Mutating a minibinder against FliW

The target is flagellar assembly factor FliW from Chloroflexota.

Target sequence: MERTAAATAPLNGAGADYEITVHFAGGLVGCADWEHFDIVTDAELSPLYLINCQDDPSIGFIGADPTVFKPDFCLQLSPEDEEQLGYPEFSDLLVLAIITPASSLGSAAEPTTSATINLLGPLVINLKRGIGRQVIQSEYTAHHSVGG

Starting binder sequence: NKFNEKFQELIEFFKQLKRSVEKLIDKYVDEEVKEEVKQEAQILLIEYFLYFIEKLQKGKYNKENVRKMKEKIMAKVLKIIESKEKKKKKKKQ

Computed backbone of the complex, before any changes:
């Protein structure tokens, strides 16, 4: 399987200011095999987070707070989402949207299209409980351009 | 392994470039537009970082292109600064 996201090497502990292990019961939409993740960042990597799969070390993503790219983003949780997240307070939540790298034609030295961030299916994490859920935000697109 | 080494190089390049850009903005950009310039520059840096990660994943990583790109990115940051200061001047007129 070719990887379609960021490198899978964990940054666990080395230079990281922040690392948490999170369990996504039932995995991510489209792939139930990916349930256990390490989420890693530091002050210099901000606002990006590395999201490394423990179940398959070749799987990893880059994510960011959706409000970095869409300042008016507003998270909506259904009653089922709240139950599955352990009835969190909003202050307990970390919200990360997965970023897909820009595409380029041939050997071009710069991107020819903008990278996109998935606002339709952000990862919502209860930091107090170490659990997470990919939550559908039907009012948003899966391919929001990070450039604008 | 070589992929992990190159990935760490890209992370370090991103961090170094971010520091350089933030220092430039902090020193020379008017407070009235500083945060707006920082946000737009940050998005630019993220786009290039993700672009080179995609090249690394496809086995098309070229360290020389990353080095040459630093100059191009800095030029684009200067254009962001110029654009935001021009808009500030227009609003005050």
């Amino acid at each position: 399987m070719e990887r379609t996201a960021a490198a899978t090497a964990p940054l666990n502990g080395a230079g990281a200011d922040y690392e948490i292990t999170v369990h996504f019961a039932g995995g991510l939409v489209g792939c139930a095999d990916w349930e256990h993740f390490d989420i890693v960042t530091d002050a210099e990597l901000s606002p990006l987070y590395l999201i490394n799969c423990q179940d398959d070390p070749s799987i990893g993503f880059i994510g960011a707070d959706p409000t970095v790219f869409k300042p008016d983003f507003c998270l909506q949780l259904s009653p089922e989402d709240e139950e599955q997240l352990g009835y969190p307070e909003f202050s307990d939540l970390l919200v990360l949207a997965i970023i897909t790298p820009a595409s380029s034609l041939g050997s071009a030295a710069e991107p020819t299209t903008s990278a996109t961030i998935n606002l339709l299916g952000p990862l919502v994490i209860n930091l107090k409980r170490g659990i997470g859920r990919q939550v559908i935000q039907s009012e948003y697109t899966a391919h929001h351009s990070v450039g604008g | 392994n070589k992929f992990n080494e190159k990935f760490q190089e890209l992370i370090e390049f991103f961090k170094q470039l971010k520091r350089s850009v933030e220092k430039l903005i902090d020193k020379y950009v008017d407070e009235e537009v500083k945060e707006e310039v920082k946000q737009e520059a940050q998005i630019l840096l993220i786009e290039y970082f993700l672009y080179f990660i995609e090249k690394l994943q496809k086995g098309k990583y070229n360290k020389e292109n990353v080095r040459k790109m630093k100059e191009k990115i800095m030029a684009k940051v200067l254009k962001i600064i110029e654009s935001k200061e021009k808009k500030k001047k227009k609003k005050k007129q």

All structures and binding outcomes here are computed predictions, not measurements.

What happens when the binder takes F3->V, K15->N and K18->E together? F3 has no steady contact, K15 forms a salt bridge with target D42 and touches E44, and K18 hydrogen-bonds to the target's S46 backbone. The result is a large predicted loss, with no reliable bound pose. Removing positive charge and adding negative charge beside an acidic loop may be responsible.

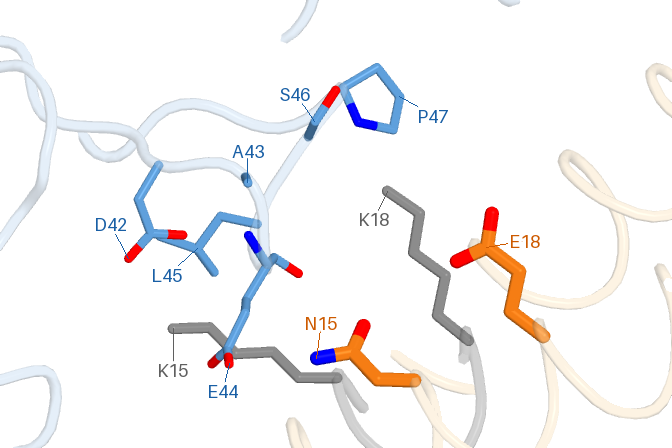
K15->N and K18->E beside target D42 to P47, with old side chains gray, new ones orange and target residues blue. Throughout, dashed lines are the polar contacts of just the one model drawn; the description keeps to bonds found in a majority of the models.

How does R19->F fare, replacing the binder's salt bridge partner for target E44? It brings a predicted loss. F19 finds no steady contact, and binder F14 loses target L45 and L48. An uncharged ring cannot pair with glutamate, which may loosen this stretch of the first helix.

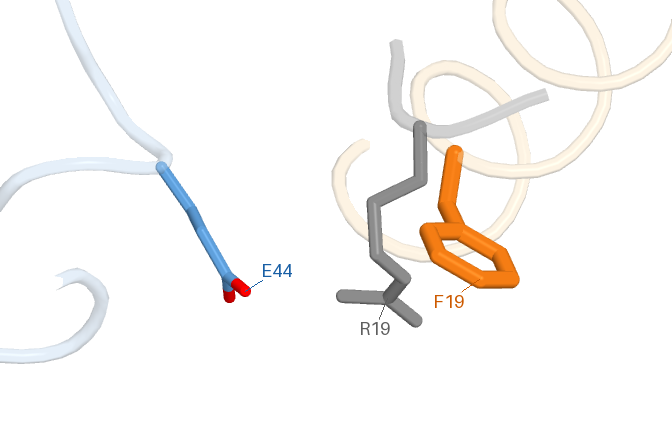
R19->F beside target E44.

What about F3->H, where the binder's phenylalanine has no lasting hold on the target? Predicted binding is about the same. H3 also lacks a steady contact, which likely explains the tolerance. The parent sequence, the best design so far, remains the starting one.

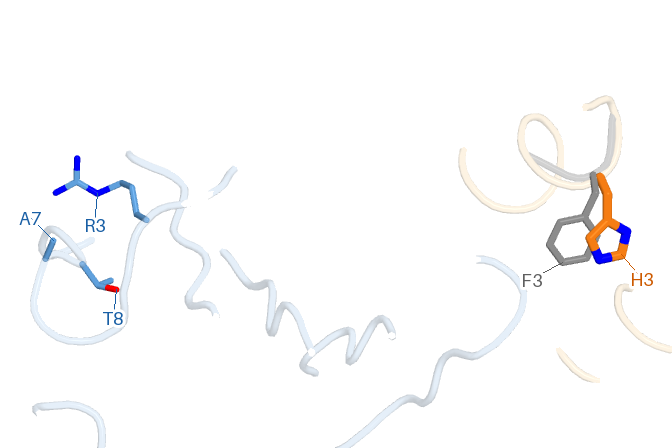
F3->H with target R3, A7 and T8.

The next candidate combines F7->I, I46->T and E54->D. What follows when F7 touches target L50, I46 lies against target P47, L48 and F69, and E54 meets target P101? A predicted loss follows, and the binder cannot be placed with confidence. Polar threonine may suit that hydrophobic patch poorly, but the mutations cannot be judged separately here.

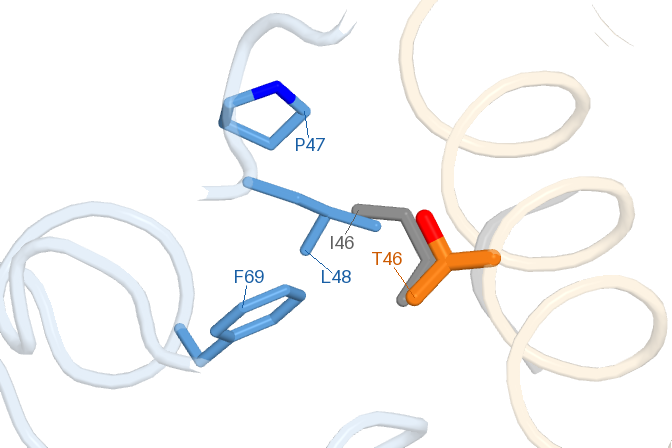
I46->T with target P47, L48 and F69.

How do F14->Y and L50->P affect the binder, given that F14 rests against target L45 and L48, and L50 against target I62, I99 and P101? Together they give a predicted loss and an uncertain pose. Proline could distort the second helix at a central contact, while tyrosine brings a hydroxyl toward nonpolar neighbors.

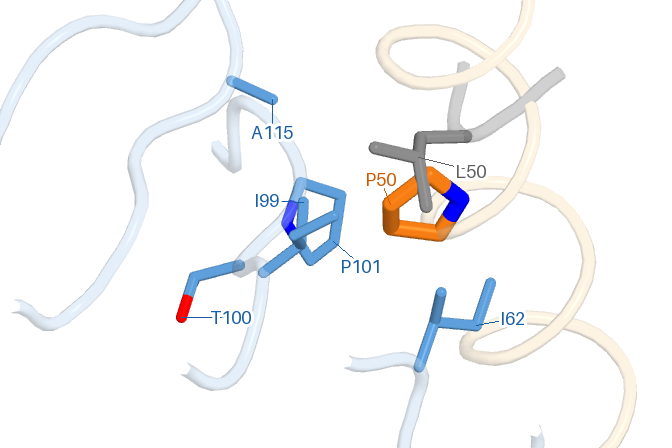
L50->P with target I62, I99, P101 and A115.

What do F14->R, Q42->L and Y51->R do? Binder F14 covers target L45 and L48, Q42 touches target P47, and Y51 lies along target S104 and A109 to P111, hydrogen-bonding to the backbone of A108 and E110. This candidate shows a predicted loss, with no dependable pose. Trading aromatic rings for charged chains plausibly sacrifices packing.

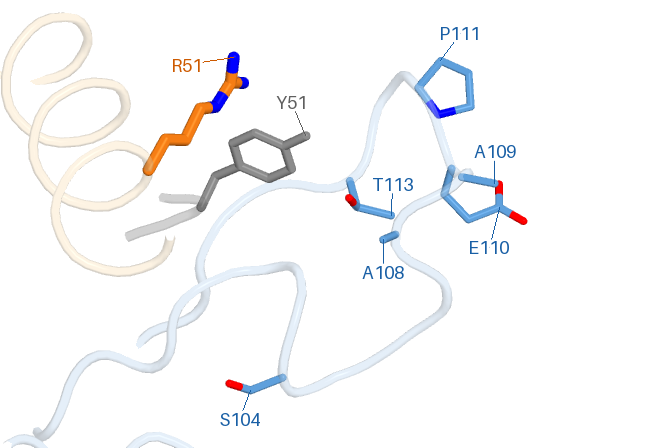
Y51->R with target S104 and A108 to P111.

Consider K15->R with E54->N: what comes of changing the binder's salt bridge to target D42 and its contact with target P101? The outcome is a predicted loss, and the pose is unresolved. Arginine keeps the positive charge and asparagine removes a negative one, but the cause is unclear.

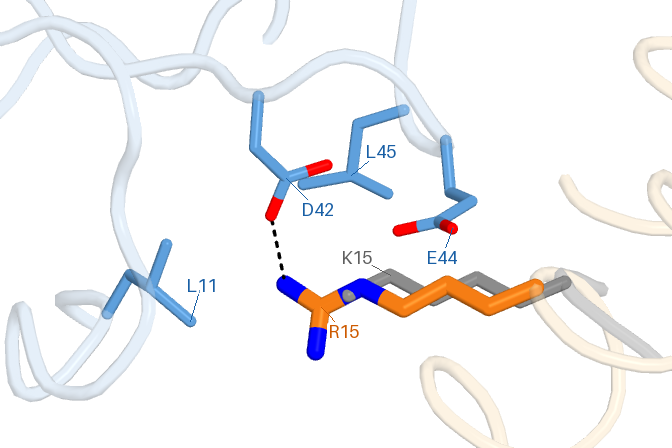
K15->R with target D42, E44 and L45.

And L50->M with E54->D, where binder L50 meets target I62, I99 and P101, and E54 also touches P101? This pair yields a large predicted gain and becomes the parent sequence. M50 keeps leucine's partners and reaches target A115, while D54 stays against P101. Binder F49 adds target I62 and E47 hydrogen-bonds to the target's G147 backbone, though Y48 lets go of target E110. Flexible methionine may fill the hydrophobic site better, but the gain belongs to the pair.

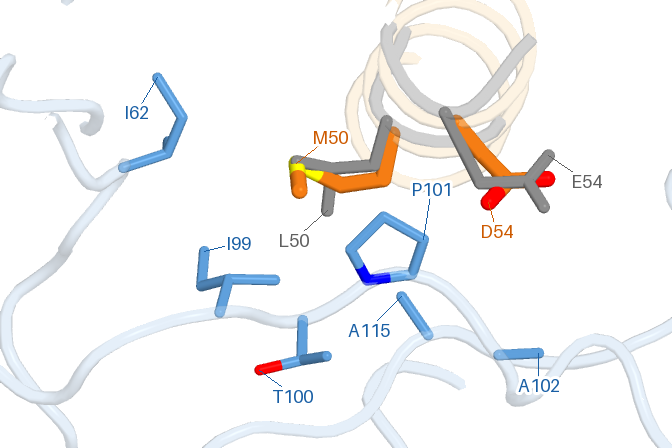
L50->M and E54->D with target I62, I99, P101 and A115.

What is the effect of I46->L, at the binder residue touching target P47, L48 and F69? A large loss is predicted. L46 reaches target I99 and V146 but leaves P47, while binder I43 loses target F69 and E47 loses its bond to target G147. Leucine and isoleucine differ only in branching, so shape appears to matter beyond hydrophobicity.

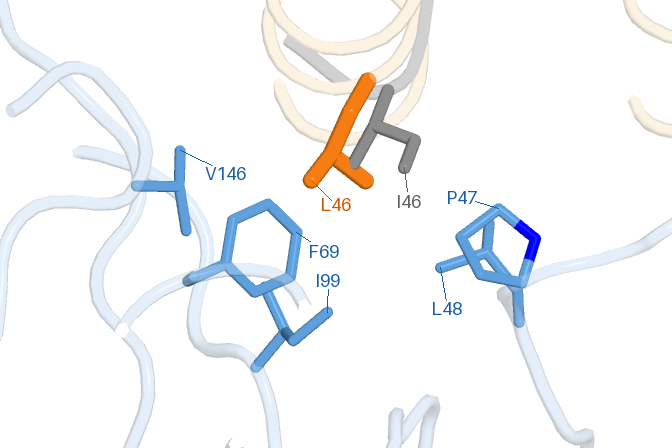
I46->L with target P47, L48, F69, I99 and V146.

How does the binder respond to F7->W and F49->Y, when F7 only grazes target L50 and F49 contacts target L48 and I62? The predicted loss is large. W7 now touches I62, Y49 keeps only L48, and binder F14 loses target L45. The bulkier ring may displace residue 49, or the hydroxyl may fit poorly among nonpolar side chains.

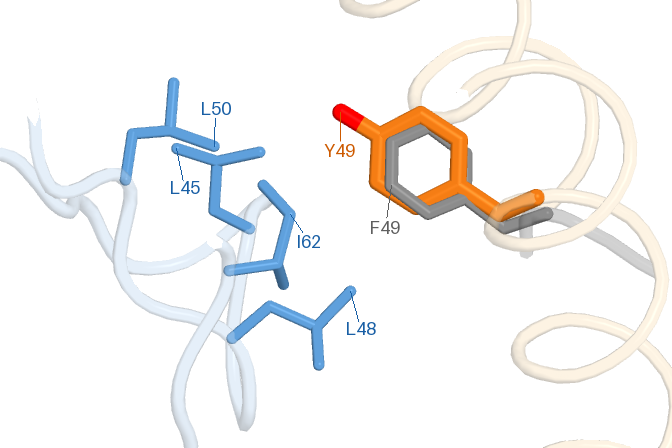
F49->Y with target L45, L48, L50 and I62.

What results from I43->R and Y48->F, with binder I43 against target F69 and V146, and Y48 against target P111? There is no clear predicted gain or loss, so the parent sequence stays. R43 retains F69, perhaps through its hydrocarbon stem, and F48 has no steady contact. The contacts given up seem dispensable.

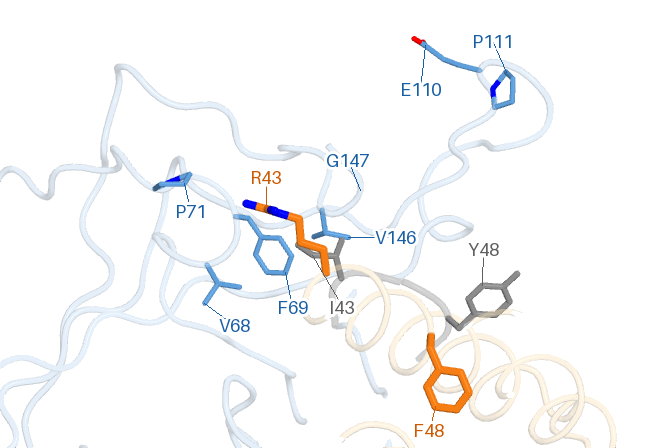
I43->R and Y48->F with target F69, P111 and V146.

Where does M69->L lead, in the binder's third helix, where methionine just brushes target E110? Predicted binding holds level, and the mutation is not kept. L69 touches E110 and binder Y51 hydrogen-bonds to that residue's backbone, while F49 loses target I62. These shifts may offset each other.

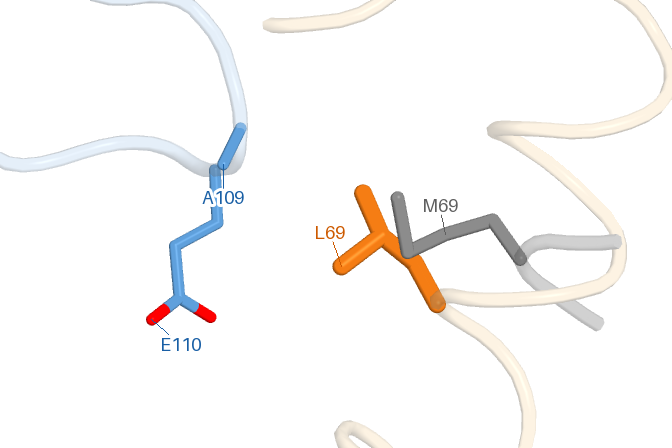
M69->L with target A109 and E110.

What happens with N1->S, F7->I and I43->P? Binder N1 has no steady partner, F7 skims target L50, and I43 contacts target F69 and V146. A predicted gain makes this the parent sequence. S1 touches target N52, I7 lightly meets target L50 and I62, and P43 keeps isoleucine's partners. Binder K2 and F3 form backbone hydrogen bonds with target P57, although E47 loses target V146 and G147. Anchoring the N-terminus may explain the gain, but no single mutation can be credited.

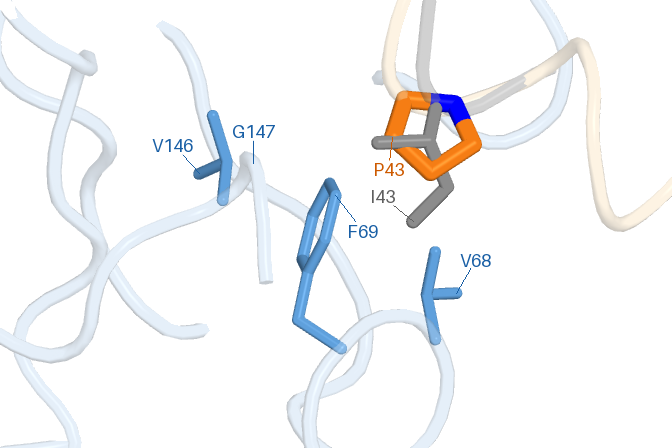
I43->P with target V68, F69, V146 and G147.

How does a candidate with K2->Q, N4->M and I46->W compare? Binder K2 touches target P57 and bonds to its backbone, N4 hydrogen-bonds to target N52, and I46 sits against target P47, L48 and F69. It suffers a large predicted loss, with no trustworthy pose. Methionine cannot replace asparagine's hydrogen bonding, and tryptophan may overfill a site that seems sensitive to shape.

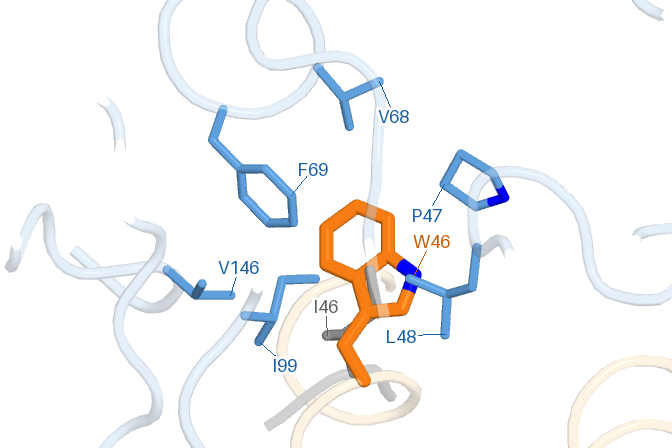
I46->W with target P47, L48, F69 and I99.

What does F52->L do, at a second-helix binder position with no steady target contact? It produces a predicted gain and is carried into the parent sequence. L52 makes no steady contact either. Elsewhere, binder P43 adds target V68, I46 adds target I99, and K15 switches its salt bridge from target D42 to E44, while binder I11 and E47 lose target L50 and P111, respectively. The effect seems indirect, perhaps through how the helices settle together.

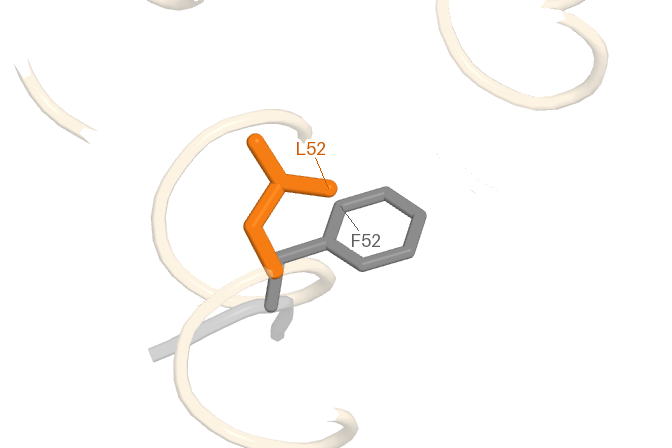
F52->L, with the old binder laid onto the new pose and no target residue close enough to draw.

What about K6->E, reversing a charge in the binder's first helix that has no steady target partner? The prediction is a loss. E6 also lacks a partner, but binder S1 loses target N52 and K2 loses target P57. The reversal may unsettle the N-terminus or disfavor approach to this acidic target.

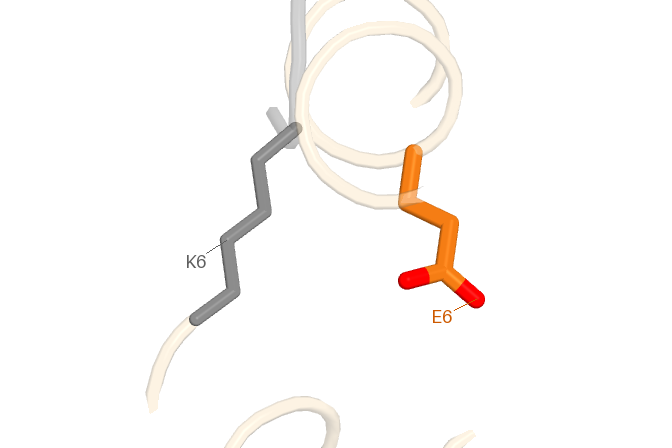
K6->E, with the old binder laid onto the new pose and no target residue near enough to show.

The best design carries N1->S, F7->I, I43->P, L50->M, F52->L and E54->D. It shows a large predicted gain over the start and a confidently modelled interface.

Final binder sequence: SKFNEKIQELIEFFKQLKRSVEKLIDKYVDEEVKEEVKQEAQPLLIEYFMYLIDKLQKGKYNKENVRKMKEKIMAKVLKIIESKEKKKKKKKQ

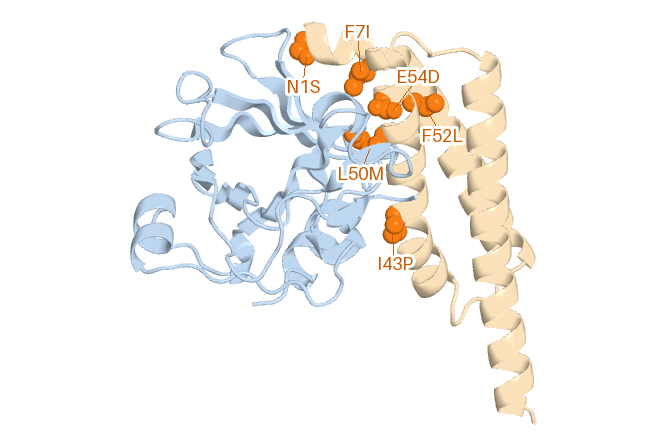
The whole final complex, with the target pale blue, the binder pale orange and side chains that differ from the start as orange spheres.

For this target, the predictions favor a closely fitted hydrophobic center. Binder I46 meets target P47, F69 and I99, F49 meets target L48 and I62, and M50 reaches target I62, I99, P101 and A115. Binder F14 covers target L45 and L48. Isoleucine is preferred at 46, where even leucine gives a large predicted loss. Position 43 is more forgiving, with proline lying against target V68 and F69.

Around that center, the predictions favor positive side chains at binder 15, 18 and 19, near the target's acidic D42 to S46 loop. At one edge, binder N4 hydrogen-bonds to target N52 and the N-terminal backbone pairs with target P57. At another, binder D54 and Q57 hydrogen-bond to target S103. Leucine is favored over phenylalanine at binder 52, despite making no steady contact.

The predictions argue against glutamate at binder 6 and phenylalanine at 19. They also caution, on evidence from combined mutations only, against glutamate at 18, proline at 50, tryptophan at 7 or 46, and polar groups at 14, 46 or 49.